What a nanobody meets on an acyl carrier protein

The surface this nanobody covers has two characters at once. A greasy strip runs along one helix, and acidic side chains crowd around it from that helix, a neighboring loop and a second helix. It belongs to the acyl carrier protein of Diaphorina citri, whose family ferries growing acyl chains between enzymes. Every structure here is modelled, and every reported effect rests on how a structure prediction model scores the interface, not on a measurement.

Target, acyl carrier protein: ADEAPPGKPTFNEVTQRVLKVVKAYDKVTADKLTTESHFINDLGLDSLDHVEVIMAMEDEFGFEIPDRDAEKLLHVKDVIRYIADREDVYE
Starting nanobody, the first reference: QVQLQESGGGLVQAGGSLRLSCAVSGSISGIRVMDWYRQAPGKQRELVASLFSAGVTYYADSVKGRFTITRDNAKNTVYLQMNSLKPEDTAVYYCHAIKLDRGPSPAIYQYWGQGTQVTVSS

Here is the predicted structure of the unmutated complex.
């Protein structure tokens, strides 16, 4: 398991929480979900779904993601990296 | 409230080009995404292209390299440039907007235009 300073999530914790949020979205089929998945191309989401998923990430992690950053988060791994970078957490 | 008005549709020969316009008016602050969708007879409506507020774009695989979504902020107008048109591009094309309100009760609003017919003859 990853080690992190007290009060910080580990990289694996960030990954698992991101996957949890995506898996909970009604249209997502868990069998197709990987960290490499593209929200639109691979998971079949449209632009509204993407906005909703990003808002769910904000709720999960407790901070807002500015629009200019959010629109670049098109793969699951992009979200993981963004949150990990914000929390100063490394692989 | 946001109002969307499409224009520029019509009849064109295969291999030709058209530019669709979507004039955007009303309370446009907070628009996060502008999309073009299309719907051919007997098919489900499909996302064609998206333009996010900071400029990131998405294109359906069927139109990549042929269609380009752009915006003129001075005119509050979004365009879909459609090149190398094929008969299978025949559809009603709809402008669509997603507005995000981040007030105390966050909300997502959708707005649709009335559609413009594009017919590509072989």
């Amino acid at each position: 398991a990853d080690e992190a300073p007290p009060g910080k999530p580990t990289f694996n914790e960030v990954t698992q929480r991101v996957l949890k949020v995506v898996k909970a979205y009604d249209k997502v089929t868990a069998d197709k979900l990987t960290t490499e998945s593209h929200f639109i191309n691979d998971l079949g989401l449209d632009s509204l779904d993407h906005v909703e998923v990003i808002m769910a990430m904000e709720d999960e992690f407790g901070f807002e993601i500015p629009d200019r950053d959010a629109e670049k988060l098109l793969h699951v791994k992009d979200v993981i990296r963004y949150i990990a970078d914000r929390e100063d957490v490394y692989e | 409230q946001v109002q969307l008005q499409e224009s520029g549709g019509g009849l064109v020969q295969a291999g030709g080009s058209l530019r669709l316009s979507c004039a955007v008016s009303g309370s446009i602050s907070g628009i996060r995404v502008m999309d073009w969708y299309r719907q051919a007879p007997g098919k489900q409506r499909e996302l064609v292209a998206s333009l996010f507020s900071a400029g990131v774009t998405y294109y359906a695989d069927s139109v990549k390299g042929r269609f380009t979504i752009t915006r003129d902020n001075a005119k509050n107008t979004v365009y879909l440039q459609m090149n190398s048109l094929k008969p299978e591009d025949t559809a009603v094309y709809y402008c669509h907007a997603i507005k995000l309100d981040r007030g105390p009760s966050p909300a997502i609003y959708q707005y649709w235009g009335q559609g413009t017919q594009v017919t590509v003859s072989s």

How does the starting design meet this surface? In CDR1, the binder's Arg32 forms a salt bridge with the target's Asp67, and Asp35 hydrogen-bonds to the target's Ser47. In CDR2, Phe52, Ala54 and Val56 gather around the target's Glu71, while Tyr58 rests on Ile40. In CDR3, Ile98 sits against Ser47, Leu48 and Val51, with Leu100 and Ile108 reaching Met55. Arg102 forms salt bridges with Glu58, Glu64 and Asp67, and Gln110 covers Leu48. Which of these can change?

1. What if two greasy residues are reshaped, valine 33 to isoleucine in CDR1 and leucine 100 to isoleucine in CDR3? The modelled interface stays level, and the reference is kept. Val33 only grazes the target's Ser47 and Val51, whereas Ile33 settles against Ser47. Leu100 touches Met55; Ile100 touches Val51 instead. Ile108 loses its contact with Glu52. Presumably little changes because each new side chain is as greasy as the old one and close to it in size.

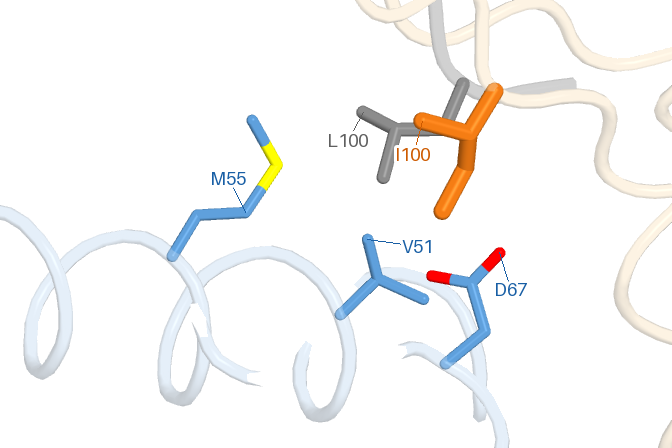
Leucine 100 to isoleucine, near the target's Val51, Met55 and Asp67, with the old side chain gray, the new one orange and target residues blue. The close-ups each come from a single predicted structure, whose polar contacts are dashed; the text follows the consensus of the predictions, so the two can differ.

2. Can the binder give up polar side chains, with aspartate 35 to threonine in CDR1 and arginine 102 to isoleucine in CDR3? The calculation strongly disfavors this variant, so the reference stands. Asp35 had its hydrogen bond to the target's Ser47, and Arg102 its salt bridges to Glu58, Glu64 and Asp67. Now neither new residue is placed reliably. Isoleucine has no charge to offer three acids, a likely part of the loss, though the threonine mutation came with it.

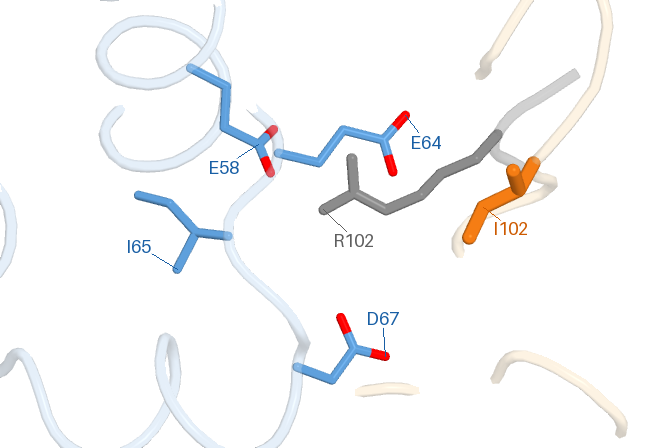
Arginine 102 to isoleucine, with the target's Glu58, Glu64, Ile65 and Asp67.

3. What do serine 29 to phenylalanine in CDR1 and aspartate 101 to leucine in CDR3 do? Practically nothing: the modelled interface neither gains nor loses, and the reference remains. Neither position has a steady contact with the target before or after, which probably explains the indifference. The one recorded change is elsewhere, where Ile108 no longer touches the target's Glu52.

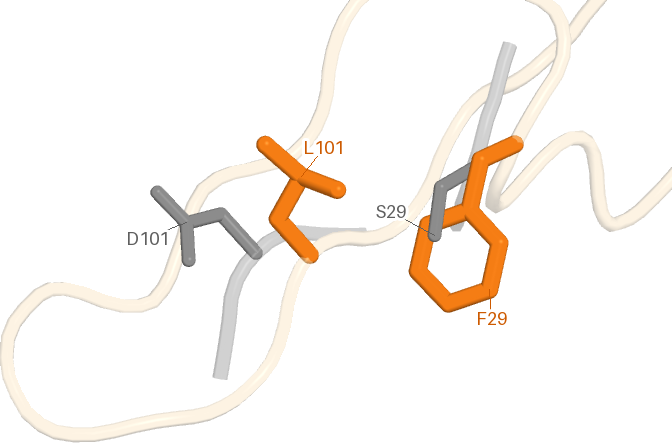
Serine 29 to phenylalanine and aspartate 101 to leucine, with no target residue close enough to be drawn.

4. Would longer side chains help, with serine 53 to tyrosine in CDR2 and isoleucine 98 to methionine in CDR3? The modelled interface deteriorates, and the reference is unchanged. Ser53 merely brushed the target's Glu71, but Ile98 was nestled against Ser47, Leu48 and Val51. The model finds no dependable position for either replacement. Methionine is greasy too, so lost greasiness is not the answer; its longer, more flexible chain may fit less well.

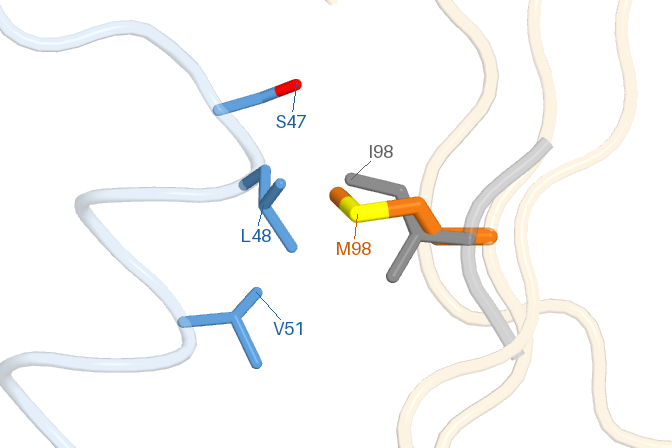
Isoleucine 98 to methionine, with the target's Ser47, Leu48 and Val51.

5. What if glycine 55 to serine in CDR2 is joined by isoleucine 98 to arginine in CDR3? The interface deteriorates badly in the model, and the reference holds. Gly55 had only a marginal contact with the target's Glu71, while Ile98 covered Ser47, Leu48 and Val51. Both new residues are left without a trustworthy placement. A charged arginine is probably a poor partner for greasy Leu48 and Val51, although the serine mutation may contribute.

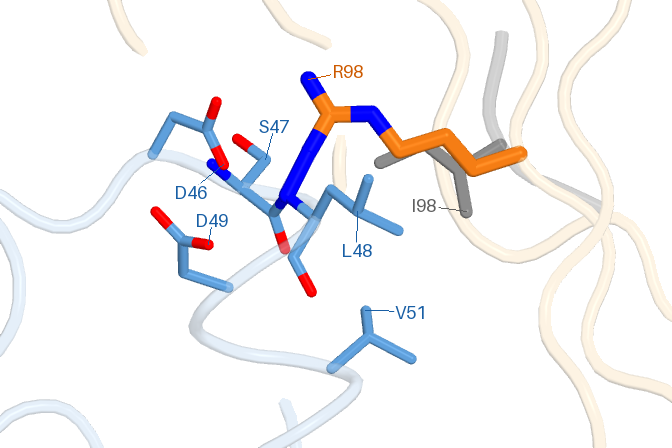
Isoleucine 98 to arginine, with the target's Asp46, Ser47, Leu48, Asp49 and Val51.

6. Since the target is so acidic, why not add positive charge, with serine 53 to lysine and alanine 54 to lysine, both in CDR2? The calculation disfavors it, and the reference stays. Yet contacts are gained: Lys53 forms a salt bridge with the target's Asp67, and its backbone hydrogen-bonds to Glu71. Lys54 keeps its own backbone bond to Glu71 and touches Asp67, Arg68 and Glu71. Meanwhile Arg102 loses its salt bridge with Asp67. One plausible cost is Lys54 lying beside Arg68, where like charges repel.

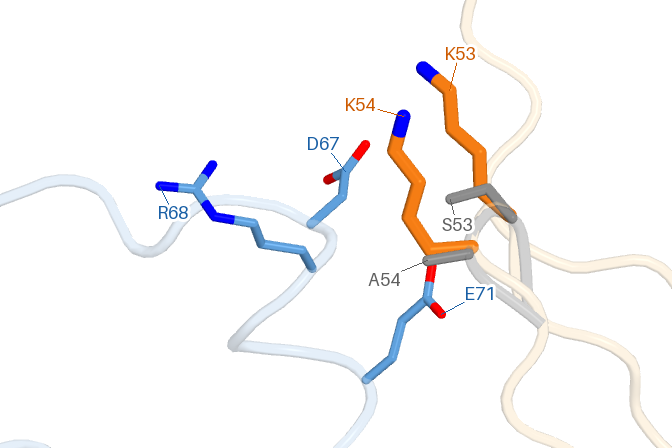
Alanine 54 to lysine and serine 53 to lysine, with the target's Asp67, Arg68 and Glu71.

7. Can a salt bridge be traded for grease, with arginine 32 to isoleucine in CDR1 and leucine 100 to proline in CDR3? The variant comes out about even, so the reference is not replaced. Arg32 had paired with the target's Asp67; Ile32 touches Asp67 and Val51 without any salt bridge. Pro100 drops Leu100's contact with Met55, while Val33 gains one with Ser47. Perhaps Ile32's greasy contact with Val51 offsets the missing charge pair.

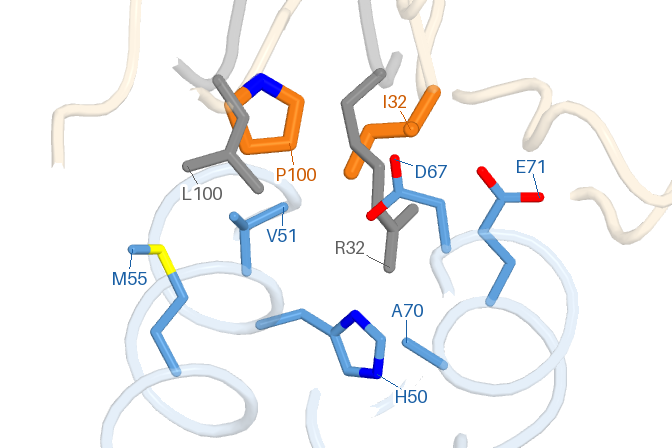
Arginine 32 to isoleucine and leucine 100 to proline, with the target's His50, Val51, Met55, Asp67, Ala70 and Glu71.

8. What of glycine 55 to valine in CDR2 with isoleucine 98 to phenylalanine in CDR3? The modelled interface suffers a large loss, and the reference survives. Ile98's contacts with the target's Ser47, Leu48 and Val51 give way to an uncertain pose, as does Gly55's faint touch on Glu71. Phenylalanine is greasy but bulkier than isoleucine, so size may be the trouble, with valine 55 a possible accomplice.

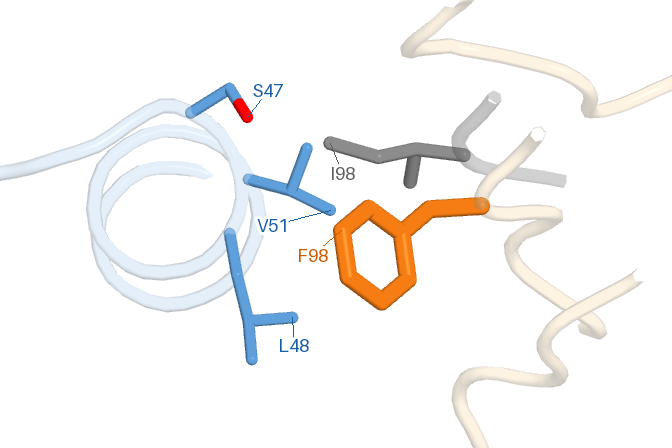
Isoleucine 98 to phenylalanine, with the target's Ser47, Leu48 and Val51.

9. What happens within CDR2 when serine 53 to isoleucine is combined with valine 56 to glycine? The calculation favors this variant by a wide margin, and it becomes the new reference. Ile53 now rests on the target's Asp67, where Ser53 had only skimmed Glu71. Gly56 keeps the backbone hydrogen bond to Glu71 but gives up Val56's side-chain contact. Arg102 loses its salt bridge with Asp67. This tally does not explain so large a gain, nor does it divide the credit between the two mutations.

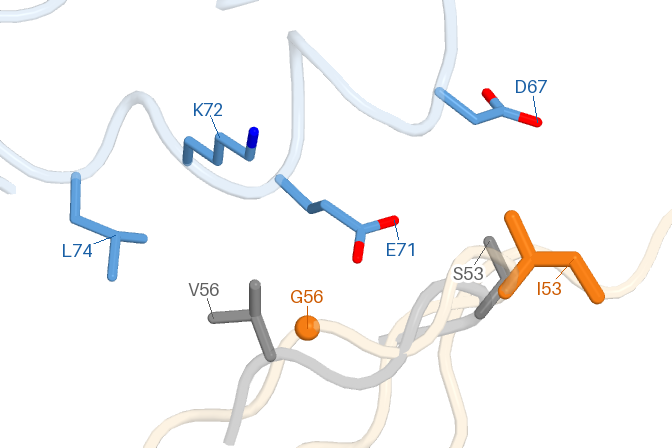
Valine 56 to glycine and serine 53 to isoleucine, with the target's Asp67, Glu71, Lys72 and Leu74.

10. On this new reference, can CDR1 accept arginine 32 to serine and aspartate 35 to glutamate? The modelled interface deteriorates sharply, and the reference stays. Ser32 scarcely reaches the target's Asp67, losing the salt bridge, although Arg102 regains one there. Glu35 keeps the hydrogen bond to Ser47, and Gly55 loses its backbone bond to Glu71. Isoleucine 32 gave up the same charge pair at no clear cost, so glutamate's extra length at 35 is a reasonable suspect, not a proven one.

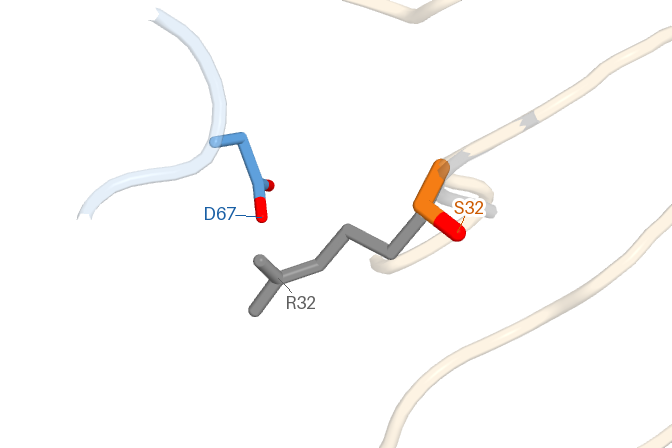
Arginine 32 to serine, with the target's Asp67.

11. How does the interface take glycine 55 to lysine in CDR2 plus isoleucine 108 to alanine in CDR3? Very poorly: the calculation disfavors the pair heavily, and the reference is retained. Gly55's backbone hydrogen bond to the target's Glu71 disappears, leaving Lys55 with a glancing contact. Ile108 had covered Glu52 and Met55, while Ala108 makes only faint contact with Leu48, Val51 and Met55. Alanine is probably too small to fill the space, though lysine 55 shares the blame.

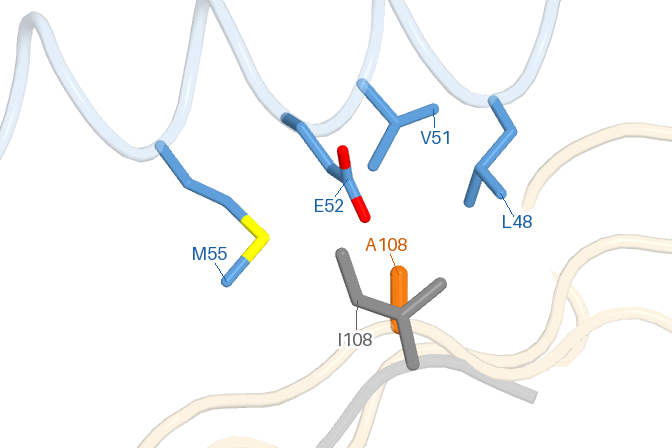
Isoleucine 108 to alanine, with the target's Leu48, Val51, Glu52 and Met55.

12. Are isoleucine 53 to leucine and glycine 56 to alanine, both in CDR2, small enough to pass unnoticed? No, the modelled interface falls far below the reference, which stands. Leu53 still touches the target's Asp67. Ala56 keeps the backbone bond to Glu71 and even adds side-chain contact, as does Ala54. Farther off, Leu47 loses Ile40 and Tyr58 loses His38. These shifts hardly account for the size of the drop; any side chain at 56 may simply be too much bulk.

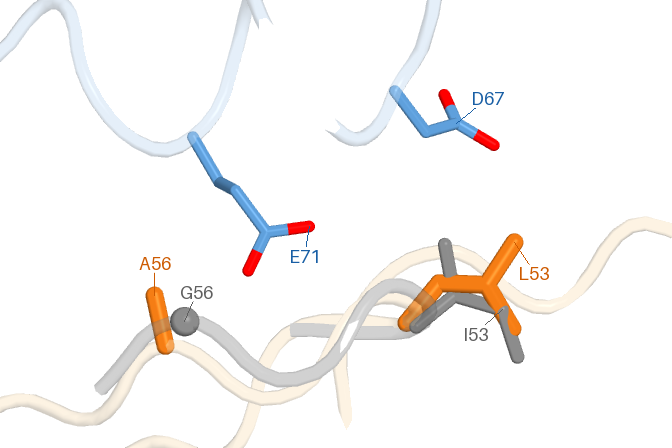
Isoleucine 53 to leucine and glycine 56 to alanine, with the target's Asp67 and Glu71.

13. What if aspartate 35 to phenylalanine in CDR1 meets glutamine 110 to glutamate in CDR3? The variant is strongly disfavored by the calculation, leaving the reference in place. Asp35's hydrogen bond to the target's Ser47 and Gln110's contact with Leu48 are both replaced by poses the model cannot vouch for. Phenylalanine's side chain cannot form that hydrogen bond, a likely handicap, but the two mutations are not separated.

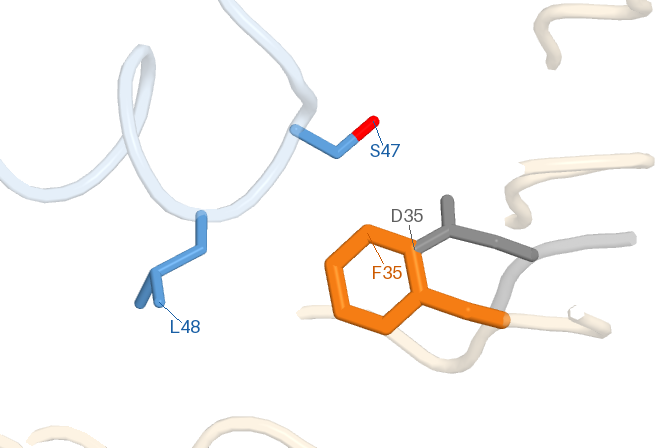
Aspartate 35 to phenylalanine, with the target's Ser47 and Leu48.

14. Does keeping the charge suffice, with arginine 102 to lysine in CDR3 alongside isoleucine 53 to serine in CDR2? Not here: the interface deteriorates in the model, and the reference remains. Lys102 holds its salt bridge with the target's Glu58 but loses the one with Glu64. Ser53 exchanges Ile53's contact with Asp67 for a hydrogen bond. Tyr37 gains a hydrogen bond to Ser47, while Ala54 and Gly55 lose their backbone bonds to Glu71. Lysine's charge, it seems, serves fewer acids than arginine's.

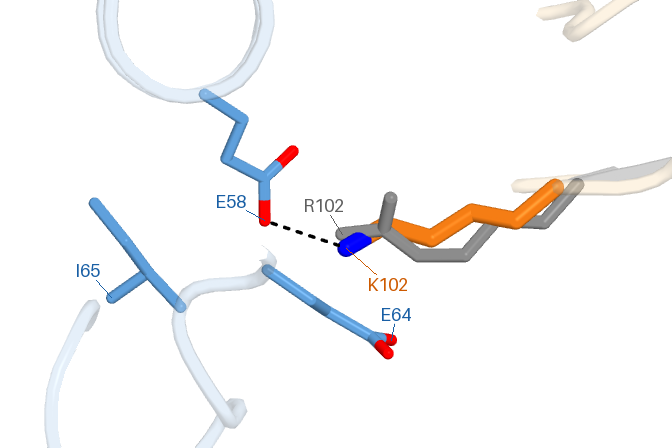
Arginine 102 to lysine, with the target's Glu58, Glu64 and Ile65.

15. What do leucine 100 to tyrosine and proline 106 to arginine, both in CDR3, bring? The modelled interface improves, and this variant becomes the reference. Tyr100 touches the target's Val51, where Leu100 had touched Met55. Pro106 had barely met Met55; Arg106 covers it and forms salt bridges with Glu58 and Asp59. Tyr37 also hydrogen-bonds to the backbone of Ser47, and Arg102 recovers its salt bridge with Asp67. Arginine's positive charge among acids is a natural explanation, though tyrosine's share is unknown.

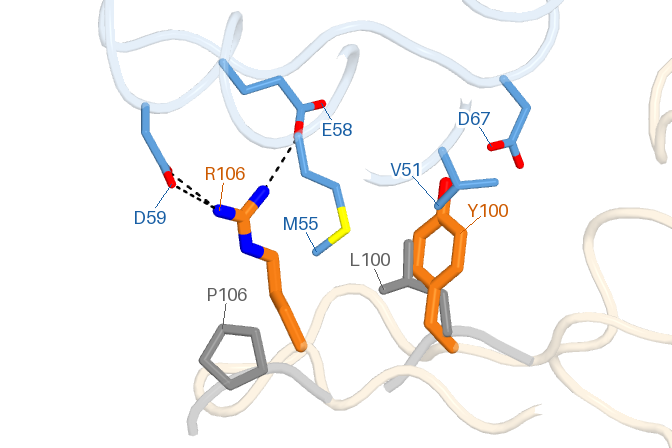
Proline 106 to arginine and leucine 100 to tyrosine, with the target's Val51, Met55, Glu58, Asp59 and Asp67.

16. Can the reference absorb aspartate 35 to asparagine in CDR1 and phenylalanine 52 to leucine in CDR2? It cannot, by a large margin in the calculation, and it stays as it was. Asn35 still hydrogen-bonds to the target's Ser47. Leu52 keeps Glu71 but loses His50, perhaps because it lacks phenylalanine's broad aromatic ring. Ile53 gains a backbone bond to Glu71. Against that, Tyr37 loses Asp46 and its bond to the backbone of Ser47, and Leu47 loses Ile40.

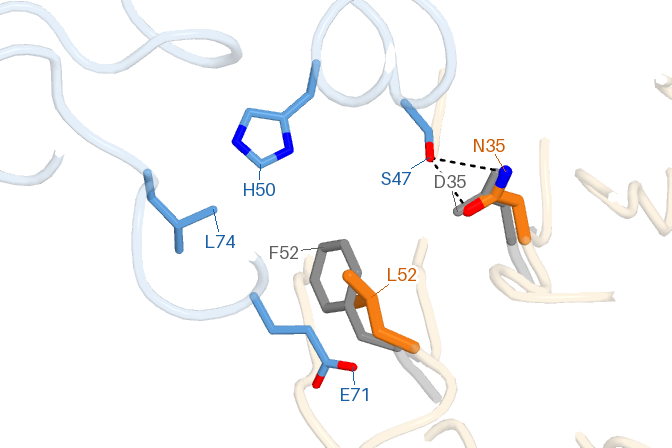
Phenylalanine 52 to leucine and aspartate 35 to asparagine, with the target's Ser47, His50, Glu71 and Leu74.

17. And if CDR3 takes isoleucine 98 to valine with arginine 106 to tyrosine? The modelled interface deteriorates, and the reference is kept. Val98 touches only the target's Leu48, losing Ser47 and Val51. Tyr106 still covers Met55 but forfeits the salt bridges with Glu58 and Asp59, a probable cost of losing the charge. Ile53 gains a backbone bond to Glu71 and Ile108 a contact with Glu52, while Tyr37, Leu47 and Gln110 each lose a contact.

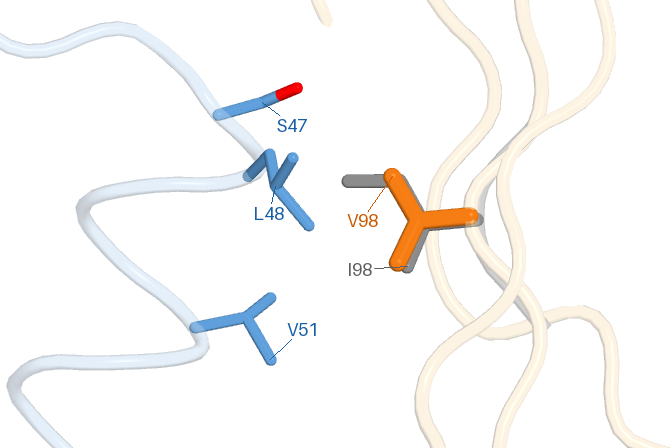
Isoleucine 98 to valine, with the target's Ser47, Leu48 and Val51.

Where does this leave us? The best design carries four mutations: serine 53 to isoleucine, valine 56 to glycine, leucine 100 to tyrosine and proline 106 to arginine. The calculation favors it over the starting design by a wide margin.

Final design: QVQLQESGGGLVQAGGSLRLSCAVSGSISGIRVMDWYRQAPGKQRELVASLFIAGGTYYADSVKGRFTITRDNAKNTVYLQMNSLKPEDTAVYYCHAIKYDRGPSRAIYQYWGQGTQVTVSS

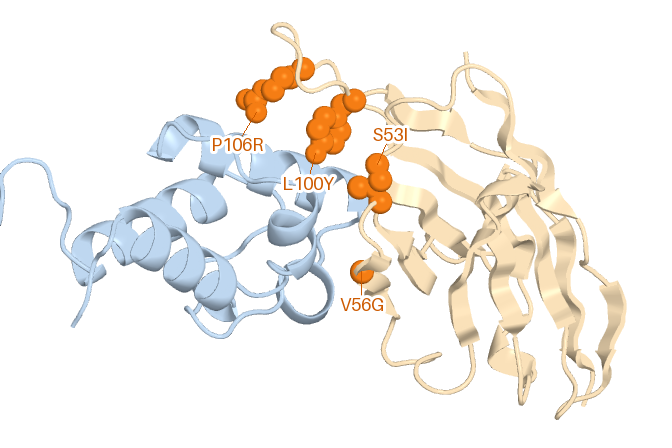
The whole final complex, target pale blue and binder pale orange, with the side chains that differ from the start as orange spheres.

So what does this target want from a binder? The predictions favor a greasy center with positive charge around it. At 98, isoleucine suits the patch of Ser47, Leu48 and Val51; methionine, arginine, phenylalanine and valine all lose there, always with a second mutation. Isoleucine 108 completes that center, and alanine looks too small.

Around the center, arginine fits the acids. Arg102 serves several at once, and both isoleucine and lysine fare worse in its place. Arg106 reaches Glu58 and Asp59. Arg32 appears more negotiable, since isoleucine breaks even there. Nor is positive charge welcome everywhere: lysines at 53 and 54 together, or at 55 beside a shortened residue 108, are disfavored.

Position 35 favors aspartate. Threonine, glutamate, phenylalanine and asparagine all come with large losses, even where the hydrogen bond to Ser47 survives, so that bond is not the whole story. In CDR2, the predictions favor phenylalanine at 52, isoleucine at 53, and glycine at 55 and 56, close to Glu71. Position 100 is tolerant, and 29 and 101 hardly matter.

Most of these lessons come from paired mutations, so they remain expectations. Whether any of these designs truly binds is still unknown.